Researcher: The target is a bacterial DUF4364 domain-containing protein: MEHDGDNVVLCGANSYEQKFYFNQQFSSLPESIKQELKVMCVLYTEDVGGILTLEYTEDGTLEFKVTAEENDYLFDEIGSVLKIKQYRSEKRELLENMEMYYRVFCLGEELDNGAVDK

The starting binder is a nanobody: EVQLVESGGGLVQPGGSLRLSCAASGFNTSLALLSWVRQAPGKGLEWVATILTLLDKTDYVDSVKGRFTISRDNAKKSLYLQMNSLRAEDTAVYYCAKGSPISREIESRGQGTLVTVSS

A model of the two together, with the target as the first chain:
Amino acid sequence: MEHDGDNVVLCGANSYEQKFYFNQQFSSLPESIKQELKVMCVLYTEDVGGILTLEYTEDGTLEFKVTAEENDYLFDEIGSVLKIKQYRSEKRELLENMEMYYRVFCLGEELDNGAVDK
Amino acid sequence: EVQLVESGGGLVQPGGSLRLSCAASGFNTSLALLSWVRQAPGKGLEWVATILTLLDKTDYVDSVKGRFTISRDNAKKSLYLQMNSLRAEDTAVYYCAKGSPISREIESRGQGTLVTVSS
């Protein structure tokens, strides 16, 4: 768990309330990207249950945080882990670009291309 | 399959201008890290300019700042490099490249287009 209590939530879905949340600080993202994030989060929680949030850590890594309410016998803990692995593979380009976006936009990282500088 | 096809190279005099184009396909050009890199005769690859298309955020190697402008047209799936105030040291083969947003390494590049700046 991150020691920085101020992780920045990008978006999430809550299967108990059947609600999707998107952080308005990122409202300038293209609508197609916001919709892809929504579909990913909602389908995840429909499949596994519980609450999913995507959060940026202090260094800009995008983490999947999954929680379940106490006594939720429908929550599939093993399926949760497997589904996250599936998404990191299938949605790799989306997730990696969302990390790059945050690091540049919010953390002020430069776009220098270190692979060819030398 | 990712394809990047450069065009617009040629012979220009010092102080002249040239616009390079790159036709891109096989990936989402609105969600990409795209670059121009160049290779002068007998030299290694040099990074020239980069655009993070999601933000329209750009960056340039110092030697071309104020002279070159990278841009894109997502509807046409095209990347551009406007080169002004050209100098002899800008002579190179110019490549359009798609990079990894995490590692910053070149994942794909085109065949290149030759720019010769000579009096």

Where do they meet?

Modeller: Numbering runs sequentially along each chain, without an antibody scheme. The binder's CDR loops cover a helical surface including target Ile33, Asn97, Met100 and Tyr101, and reach the target loop from Glu109 to Asp117. All structures here are computed, and each mutation's effect is inferred from a predicted interface, not measured.

Researcher: How does the candidate Leu33Arg/Arg104Glu compare with the start?

Modeller: It scores below the start, which remains the parent, our running best. In the parent, CDR1 Leu33 rests on target Met100, while CDR3 Arg104 forms salt bridges with target Glu109 and Asp112. Burying one charge and reversing another could both hurt, but the candidate cannot be placed reliably, and neither mutation is isolated.

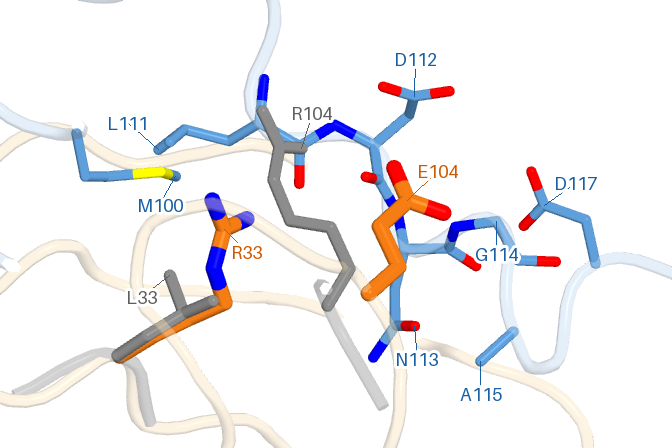
Leu33Arg/Arg104Glu laid onto the parent's pose, with old side chains gray, new ones orange and target residues, including Met100 and Asp112, blue. Here and below, any dashes link polar atoms that lie close in one sampled model; the text counts only contacts that most of the models share.

Researcher: What about Leu55Val in CDR2?

Modeller: Predicted affinity rises, and this becomes the parent. Valine keeps leucine's contacts with target Tyr101 and Phe105 but gives up Val104, and binder Lys98 loses its salt bridge to target Glu93. A compact side chain may fit better beside those rings, though the contacts alone don't explain the gain.

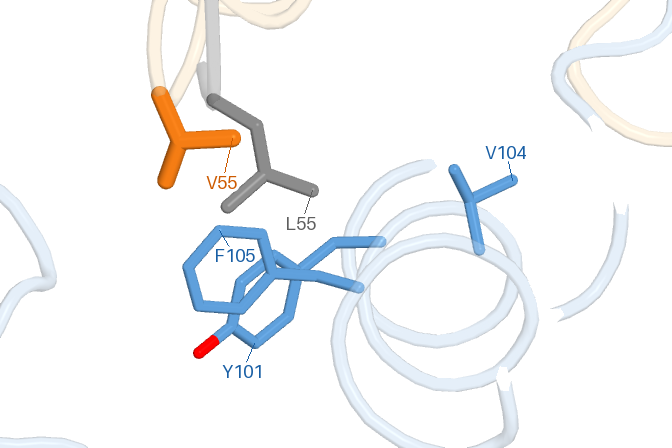
Leu55Val beside target Tyr101, Val104 and Phe105.

Researcher: And Leu33Tyr/Val55Leu?

Modeller: Predicted affinity is essentially unchanged, so the parent stays. Binder Tyr33 trades target Met100 for Leu111 and a hydrogen bond to the Asp112 backbone, while binder Leu55 regains target Val104. Since leucine alone ranks below valine, the tyrosine may be compensating.

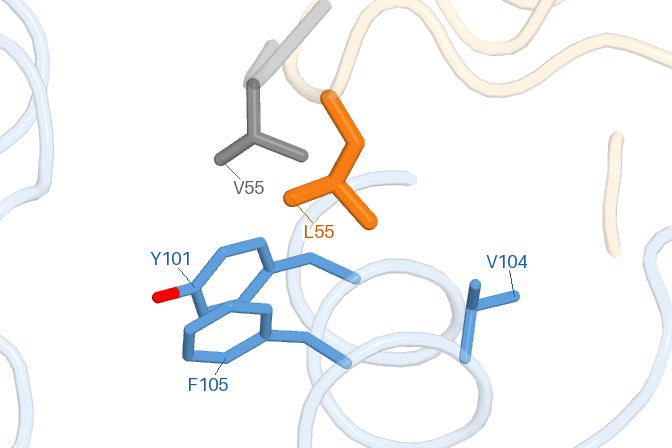
Val55Leu with target Tyr101, Val104 and Phe105.

Researcher: What does Leu31Tyr do in CDR1?

Modeller: It is expected to enhance affinity and is carried forward. Like leucine, tyrosine lies against target Ile33, Leu94 and Asn97, but it also reaches Glu93 and hydrogen-bonds to Glu36. The backbones of binder Tyr31 and Ala32 gain hydrogen bonds to target Asn97. A ring tipped with a hydroxyl seems suited to this hydrophobic patch with its acidic rim.

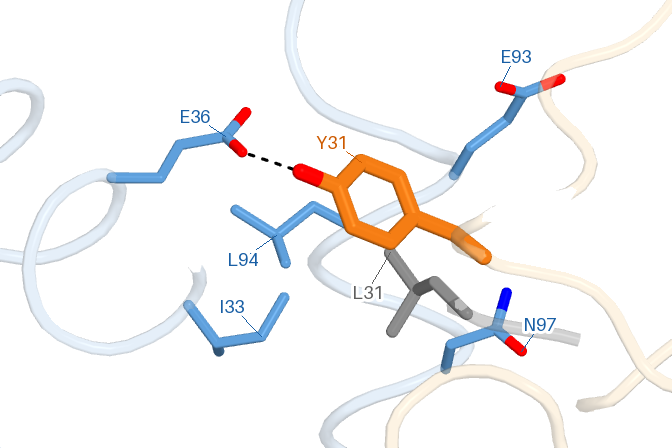
Leu31Tyr among target Ile33, Glu36, Glu93, Leu94 and Asn97.

Researcher: How does Thr50Tyr fare in CDR2?

Modeller: Predicted affinity falls sharply. Threonine sits against target Leu111, and with tyrosine no dependable pose emerges. There may be too little room for a ring beside the target loop.

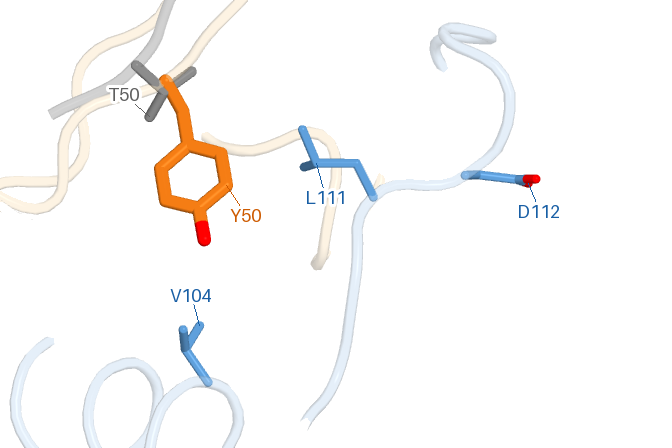
Thr50Tyr near target Val104, Leu111 and Asp112.

Researcher: And Leu33Ile?

Modeller: The calculation strongly disfavors it. Both isomers contact target Met100, but binder Pro101 loses its contact with target Asn97. Isoleucine branches closer to the backbone, which might disturb how CDR1 and CDR3 sit together on the helix.

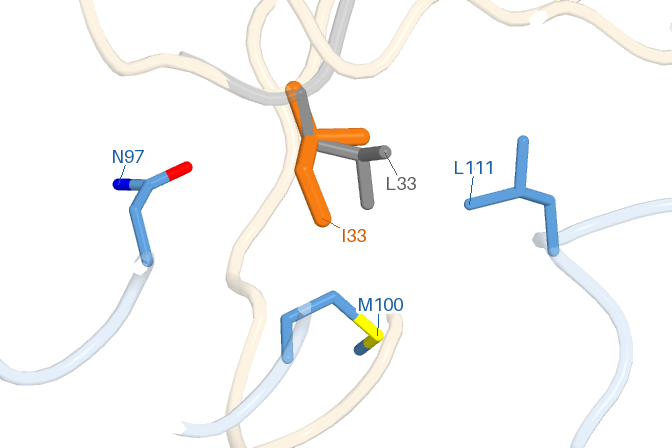
Leu33Ile with target Asn97, Met100 and Leu111.

Researcher: Next door, what about Ala32Asn?

Modeller: It scores far below the parent. Alanine's backbone hydrogen bond to target Asn97 disappears, and the asparagine only grazes target Glu93 and Asn97. The larger side chain probably keeps the backbone from approaching closely.

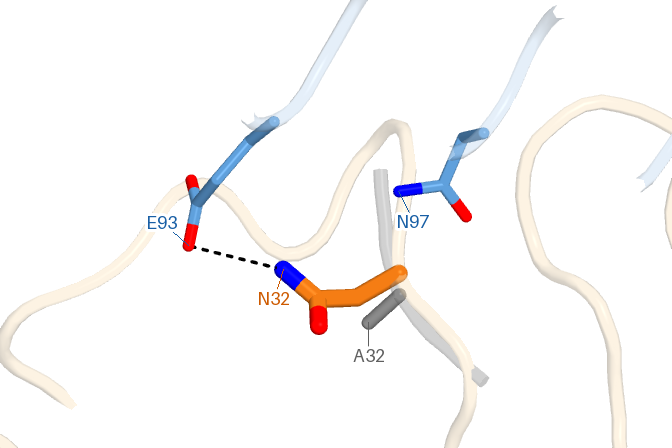
Ala32Asn beside target Glu93 and Asn97.

Researcher: What happens with Arg104Gly?

Modeller: It is expected to reduce affinity greatly. Arginine contacts target Met100 and Gly114, pairs with Glu109 and hydrogen-bonds to the Glu110 backbone. Glycine merely brushes target Gly114 and Ala115. Arginine's reach and charge apparently suit this acidic loop, despite the like charge of target Arg103 nearby.

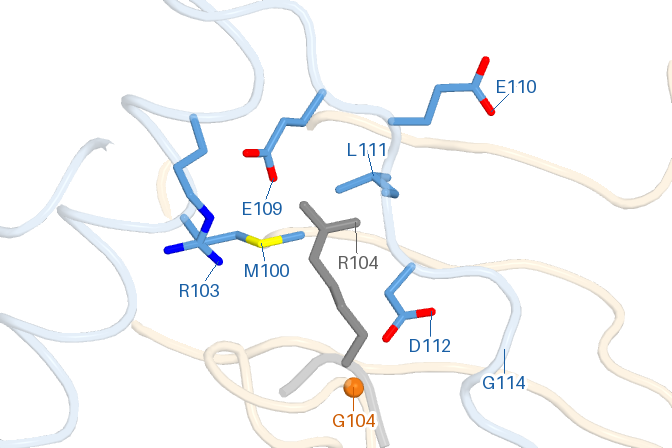
Arg104Gly with target Met100, Arg103, Glu109, Glu110 and Gly114.

Researcher: And Pro101His, also in CDR3?

Modeller: Predicted affinity drops steeply. Histidine keeps proline's contacts with target Glu96, Asn97, Met100 and Arg103, even adding a hydrogen bond to Asn97, but binder Leu33 comes off target Met100. Proline's compact, rigid ring may matter more than an extra bond.

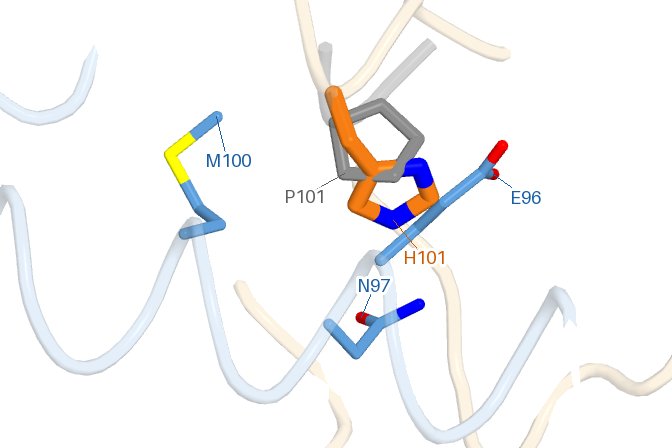
Pro101His against target Glu96, Asn97 and Met100.

Researcher: How about Asp59Leu in CDR2?

Modeller: That candidate is heavily disfavored. Aspartate touches target Leu111, and leucine adds Val104, but the pose shifts. Binder Tyr31 loses its packing against target Asn97, and binder Ala32 its hydrogen bond there. The local hydrophobic gain seems to cost CDR1 its seating.

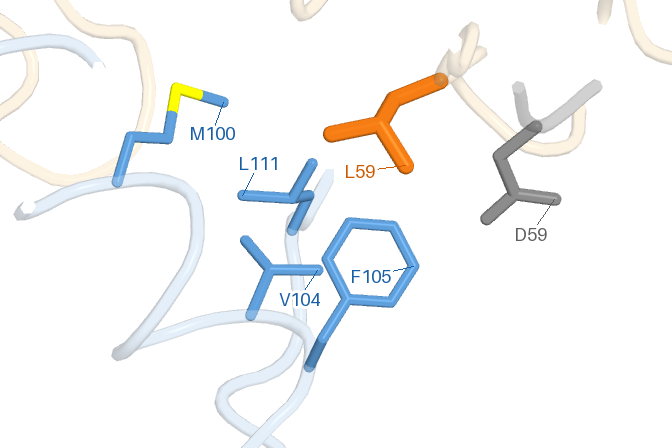
Asp59Leu near target Val104, Phe105 and Leu111.

Researcher: What does Leu52Ile do in the same loop?

Modeller: It scores far below the parent. Leucine touches target Met100, Tyr101 and Leu111, whereas isoleucine exchanges Tyr101 for Val104. Binder Trp47 and Arg104 also stop packing against target Asp112 and Met100, respectively. With hydrophobicity so similar, shape is the likely cause.

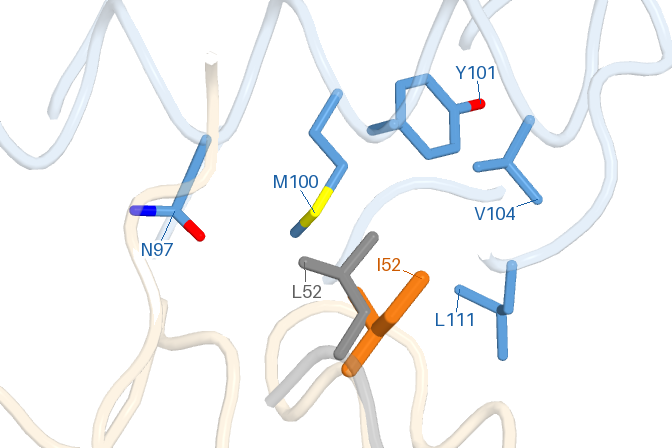
Leu52Ile among target Met100, Tyr101, Val104 and Leu111.

Researcher: And Asn28Arg/Ile106Asn?

Modeller: A large fall in affinity is predicted. In the parent, CDR1 Asn28 only skims target Glu93, as CDR3 Ile106 does target Ala115. The candidate has no trustworthy pose, and such light contacts neither explain the loss nor show which mutation causes it.

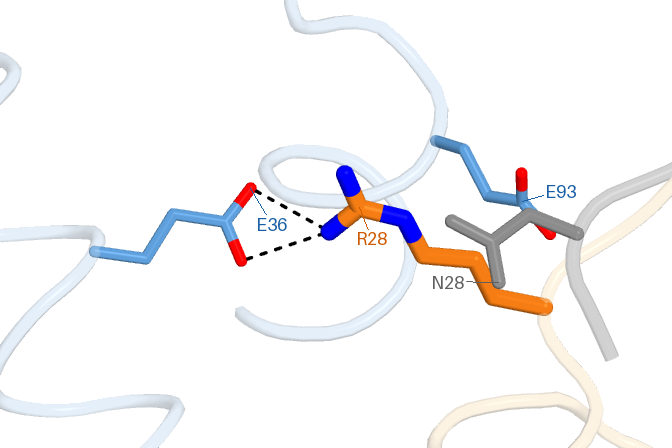
Asn28Arg near target Glu36 and Glu93.

Researcher: What about Thr50Met?

Modeller: It is expected to reduce affinity. Methionine still meets target Leu111, and binder Lys57 gains a salt bridge to target Glu110. However, binder Leu33, Trp47 and Leu52 lose packing against target Met100, Asp112 and Tyr101, respectively. As with tyrosine here, extra bulk may unsettle the neighbors.

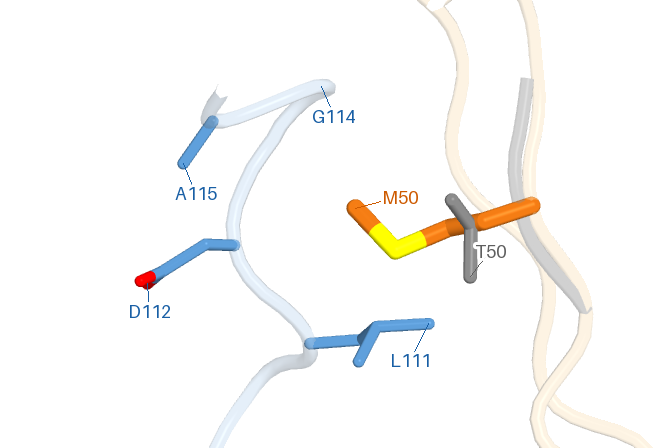
Thr50Met by target Leu111 and Asp112, with the parent laid onto the candidate's pose.

Researcher: How does Asp59Phe compare?

Modeller: The calculation strongly disfavors it. Whereas aspartate lies against target Leu111, this candidate's placement is too uncertain to assign contacts. Together with the leucine result, it suggests that position 59 tolerates hydrophobic bulk poorly.

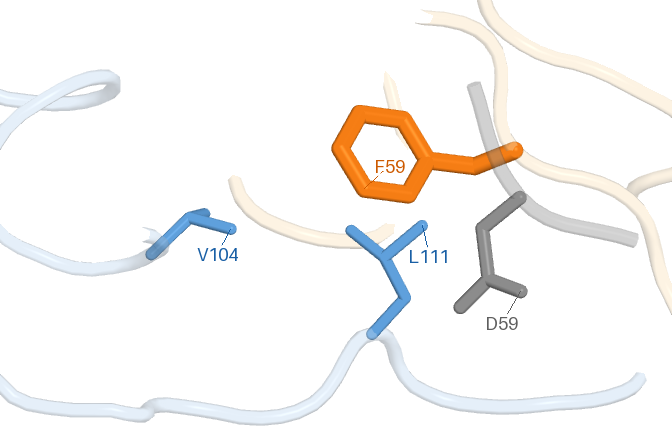
Asp59Phe beside target Val104 and Leu111.

Researcher: And Ile102Ser in CDR3?

Modeller: Predicted affinity falls a long way. Isoleucine leans on target Glu96, and the serine candidate finds no convincing pose. A small polar residue may be unable to cover the nonpolar stem of that glutamate.

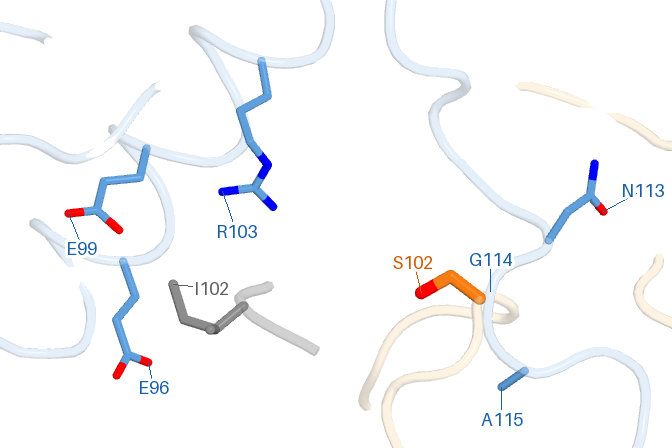
Ile102Ser laid onto the parent's pose, near target Glu96, Glu99 and Arg103.

Researcher: What comes of Asp59Asn/Pro101Leu?

Modeller: The pair scores far below the parent. Binder Asn59 still touches target Leu111 and adds a hydrogen bond to its backbone, while binder Leu101 retains proline's partners. Yet binder Ala32 loses its bond to target Asn97, and binder Leu33 leaves target Met100. The latter echoes Pro101His, but the two mutations' effects can't be separated.

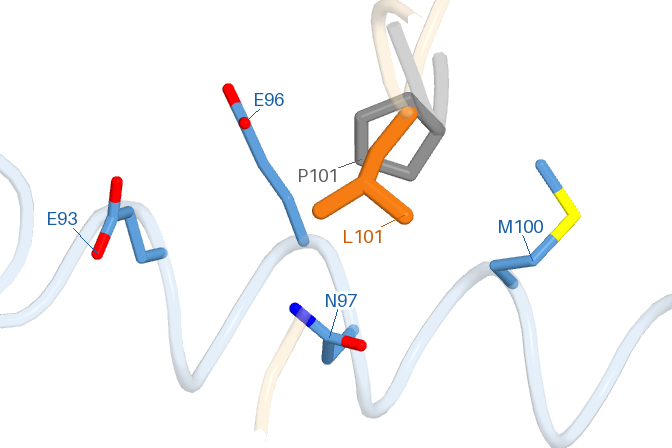
Pro101Leu with target Glu96, Asn97 and Met100.

Researcher: And Ser35Arg/Ser103Thr?

Modeller: The calculation favors this candidate, which becomes the parent. Neither serine makes a consistent target contact. In CDR1, Arg35 now forms a salt bridge with target Asp112 and a hydrogen bond to the Ala115 backbone, while CDR3 Thr103 still has no regular partner. Binder Trp47 also gains target Gly114, and binder Arg104 bonds to the backbone of target Leu111. Arginine anchoring the acidic loop is a plausible explanation, though neither mutation appears alone.

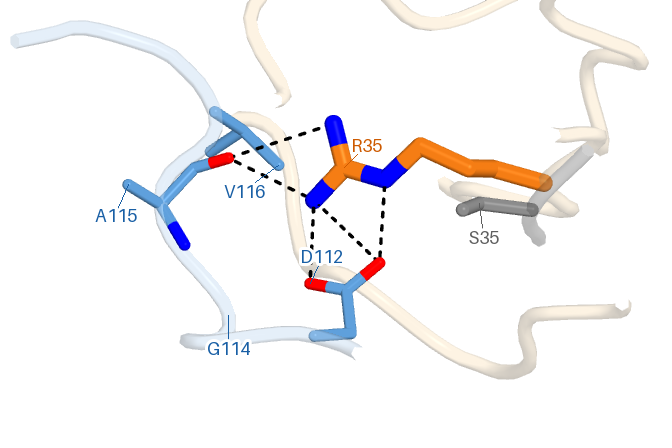
Ser35Arg beside target Asp112, Gly114, Ala115 and Val116.

Researcher: How does Val55Tyr/Asp59Leu fare?

Modeller: It is expected to reduce affinity substantially. In the parent, Val55 contacts target Tyr101 and Phe105, and binder Asp59 contacts target Leu111. No reliable pose shows what replaces them. Asp59Leu is already disfavored on an earlier parent, so this pair says little about the tyrosine.

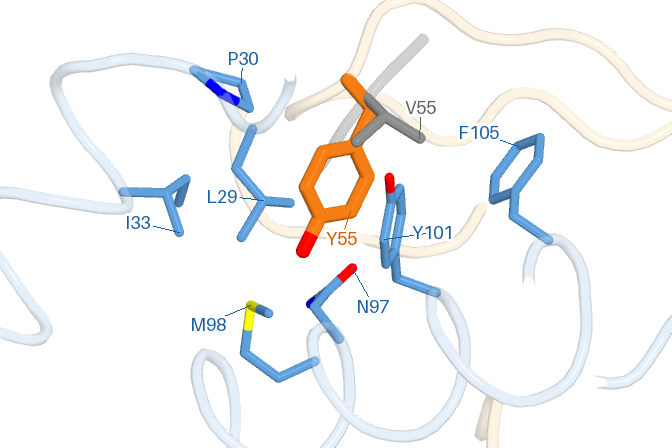
Val55Tyr from the paired mutations, near target Leu29, Pro30, Tyr101 and Phe105.

Researcher: What about Val55Tyr alone?

Modeller: Predicted affinity again falls sharply. Tyrosine keeps target Phe105 but leaves Tyr101, reaching out to hydrogen-bond with Ser28. Although new contacts form with target Asn113, binder Arg35 loses its salt bridge to target Asp112, and binder Ala32 its bond to target Asn97. The ring seems too large to fit without disturbing distant contacts.

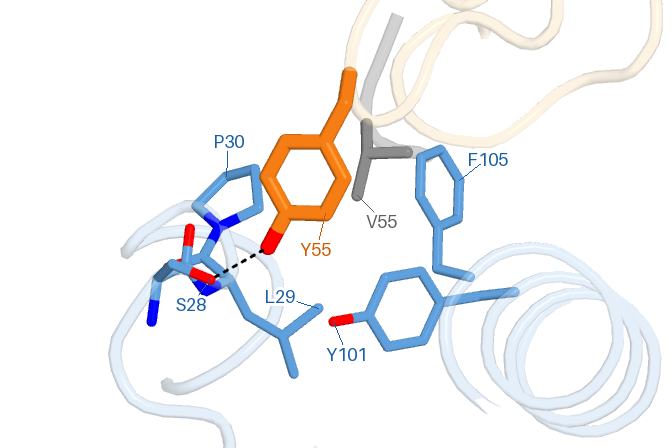
Val55Tyr with target Ser28, Tyr101 and Phe105.

Researcher: Which candidate ranks highest overall?

Modeller: The one carrying Leu31Tyr/Ser35Arg/Leu55Val/Ser103Thr. It scores far above the start and has a confidently predicted interface. Its sequence is: EVQLVESGGGLVQPGGSLRLSCAASGFNTSYALLRWVRQAPGKGLEWVATILTLVDKTDYVDSVKGRFTISRDNAKKSLYLQMNSLRAEDTAVYYCAKGSPITREIESRGQGTLVTVSS

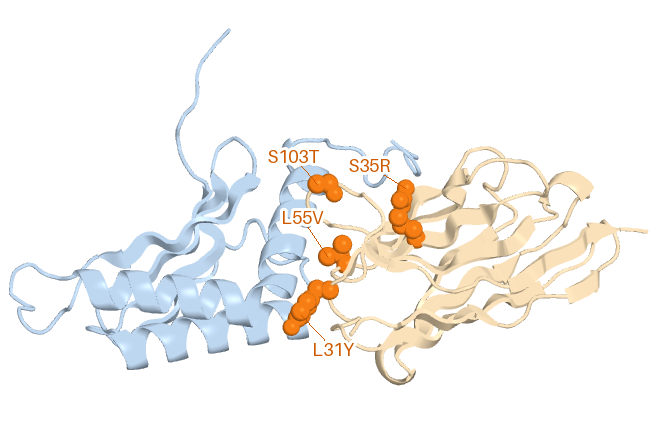
The whole final complex, with the target pale blue, the binder pale orange and side chains that differ from the start as orange spheres.

Researcher: So what does this target want from a binder?

Modeller: On the helical surface, the predictions favor closely fitted shapes. They prefer tyrosine at binder position 31, covering target Ile33 and Leu94 while bonding to Glu36, and a small alanine at 32, whose backbone meets target Asn97. Binder Leu33, Leu52 and Pro101 gather around target Met100, binder Ile102 covers target Glu96, and a compact valine at 55 suits target Tyr101 and Phe105.

Along the acidic loop, they favor arginine at binder position 104, facing target Glu109, and arginine at 35, facing target Asp112, although the latter is seen only together with binder Thr103. Beside target Leu111, they prefer the binder's short, polar Thr50 and Asp59.

They argue against added bulk at binder positions 32, 50, 55 and 59, isoleucine in place of leucine at 33 or 52, and giving up Pro101, Ile102 or Arg104. A new hydrogen bond or hydrophobic contact is often a poor trade in these predictions when CDR1 loses its hold on target Asn97 or Met100.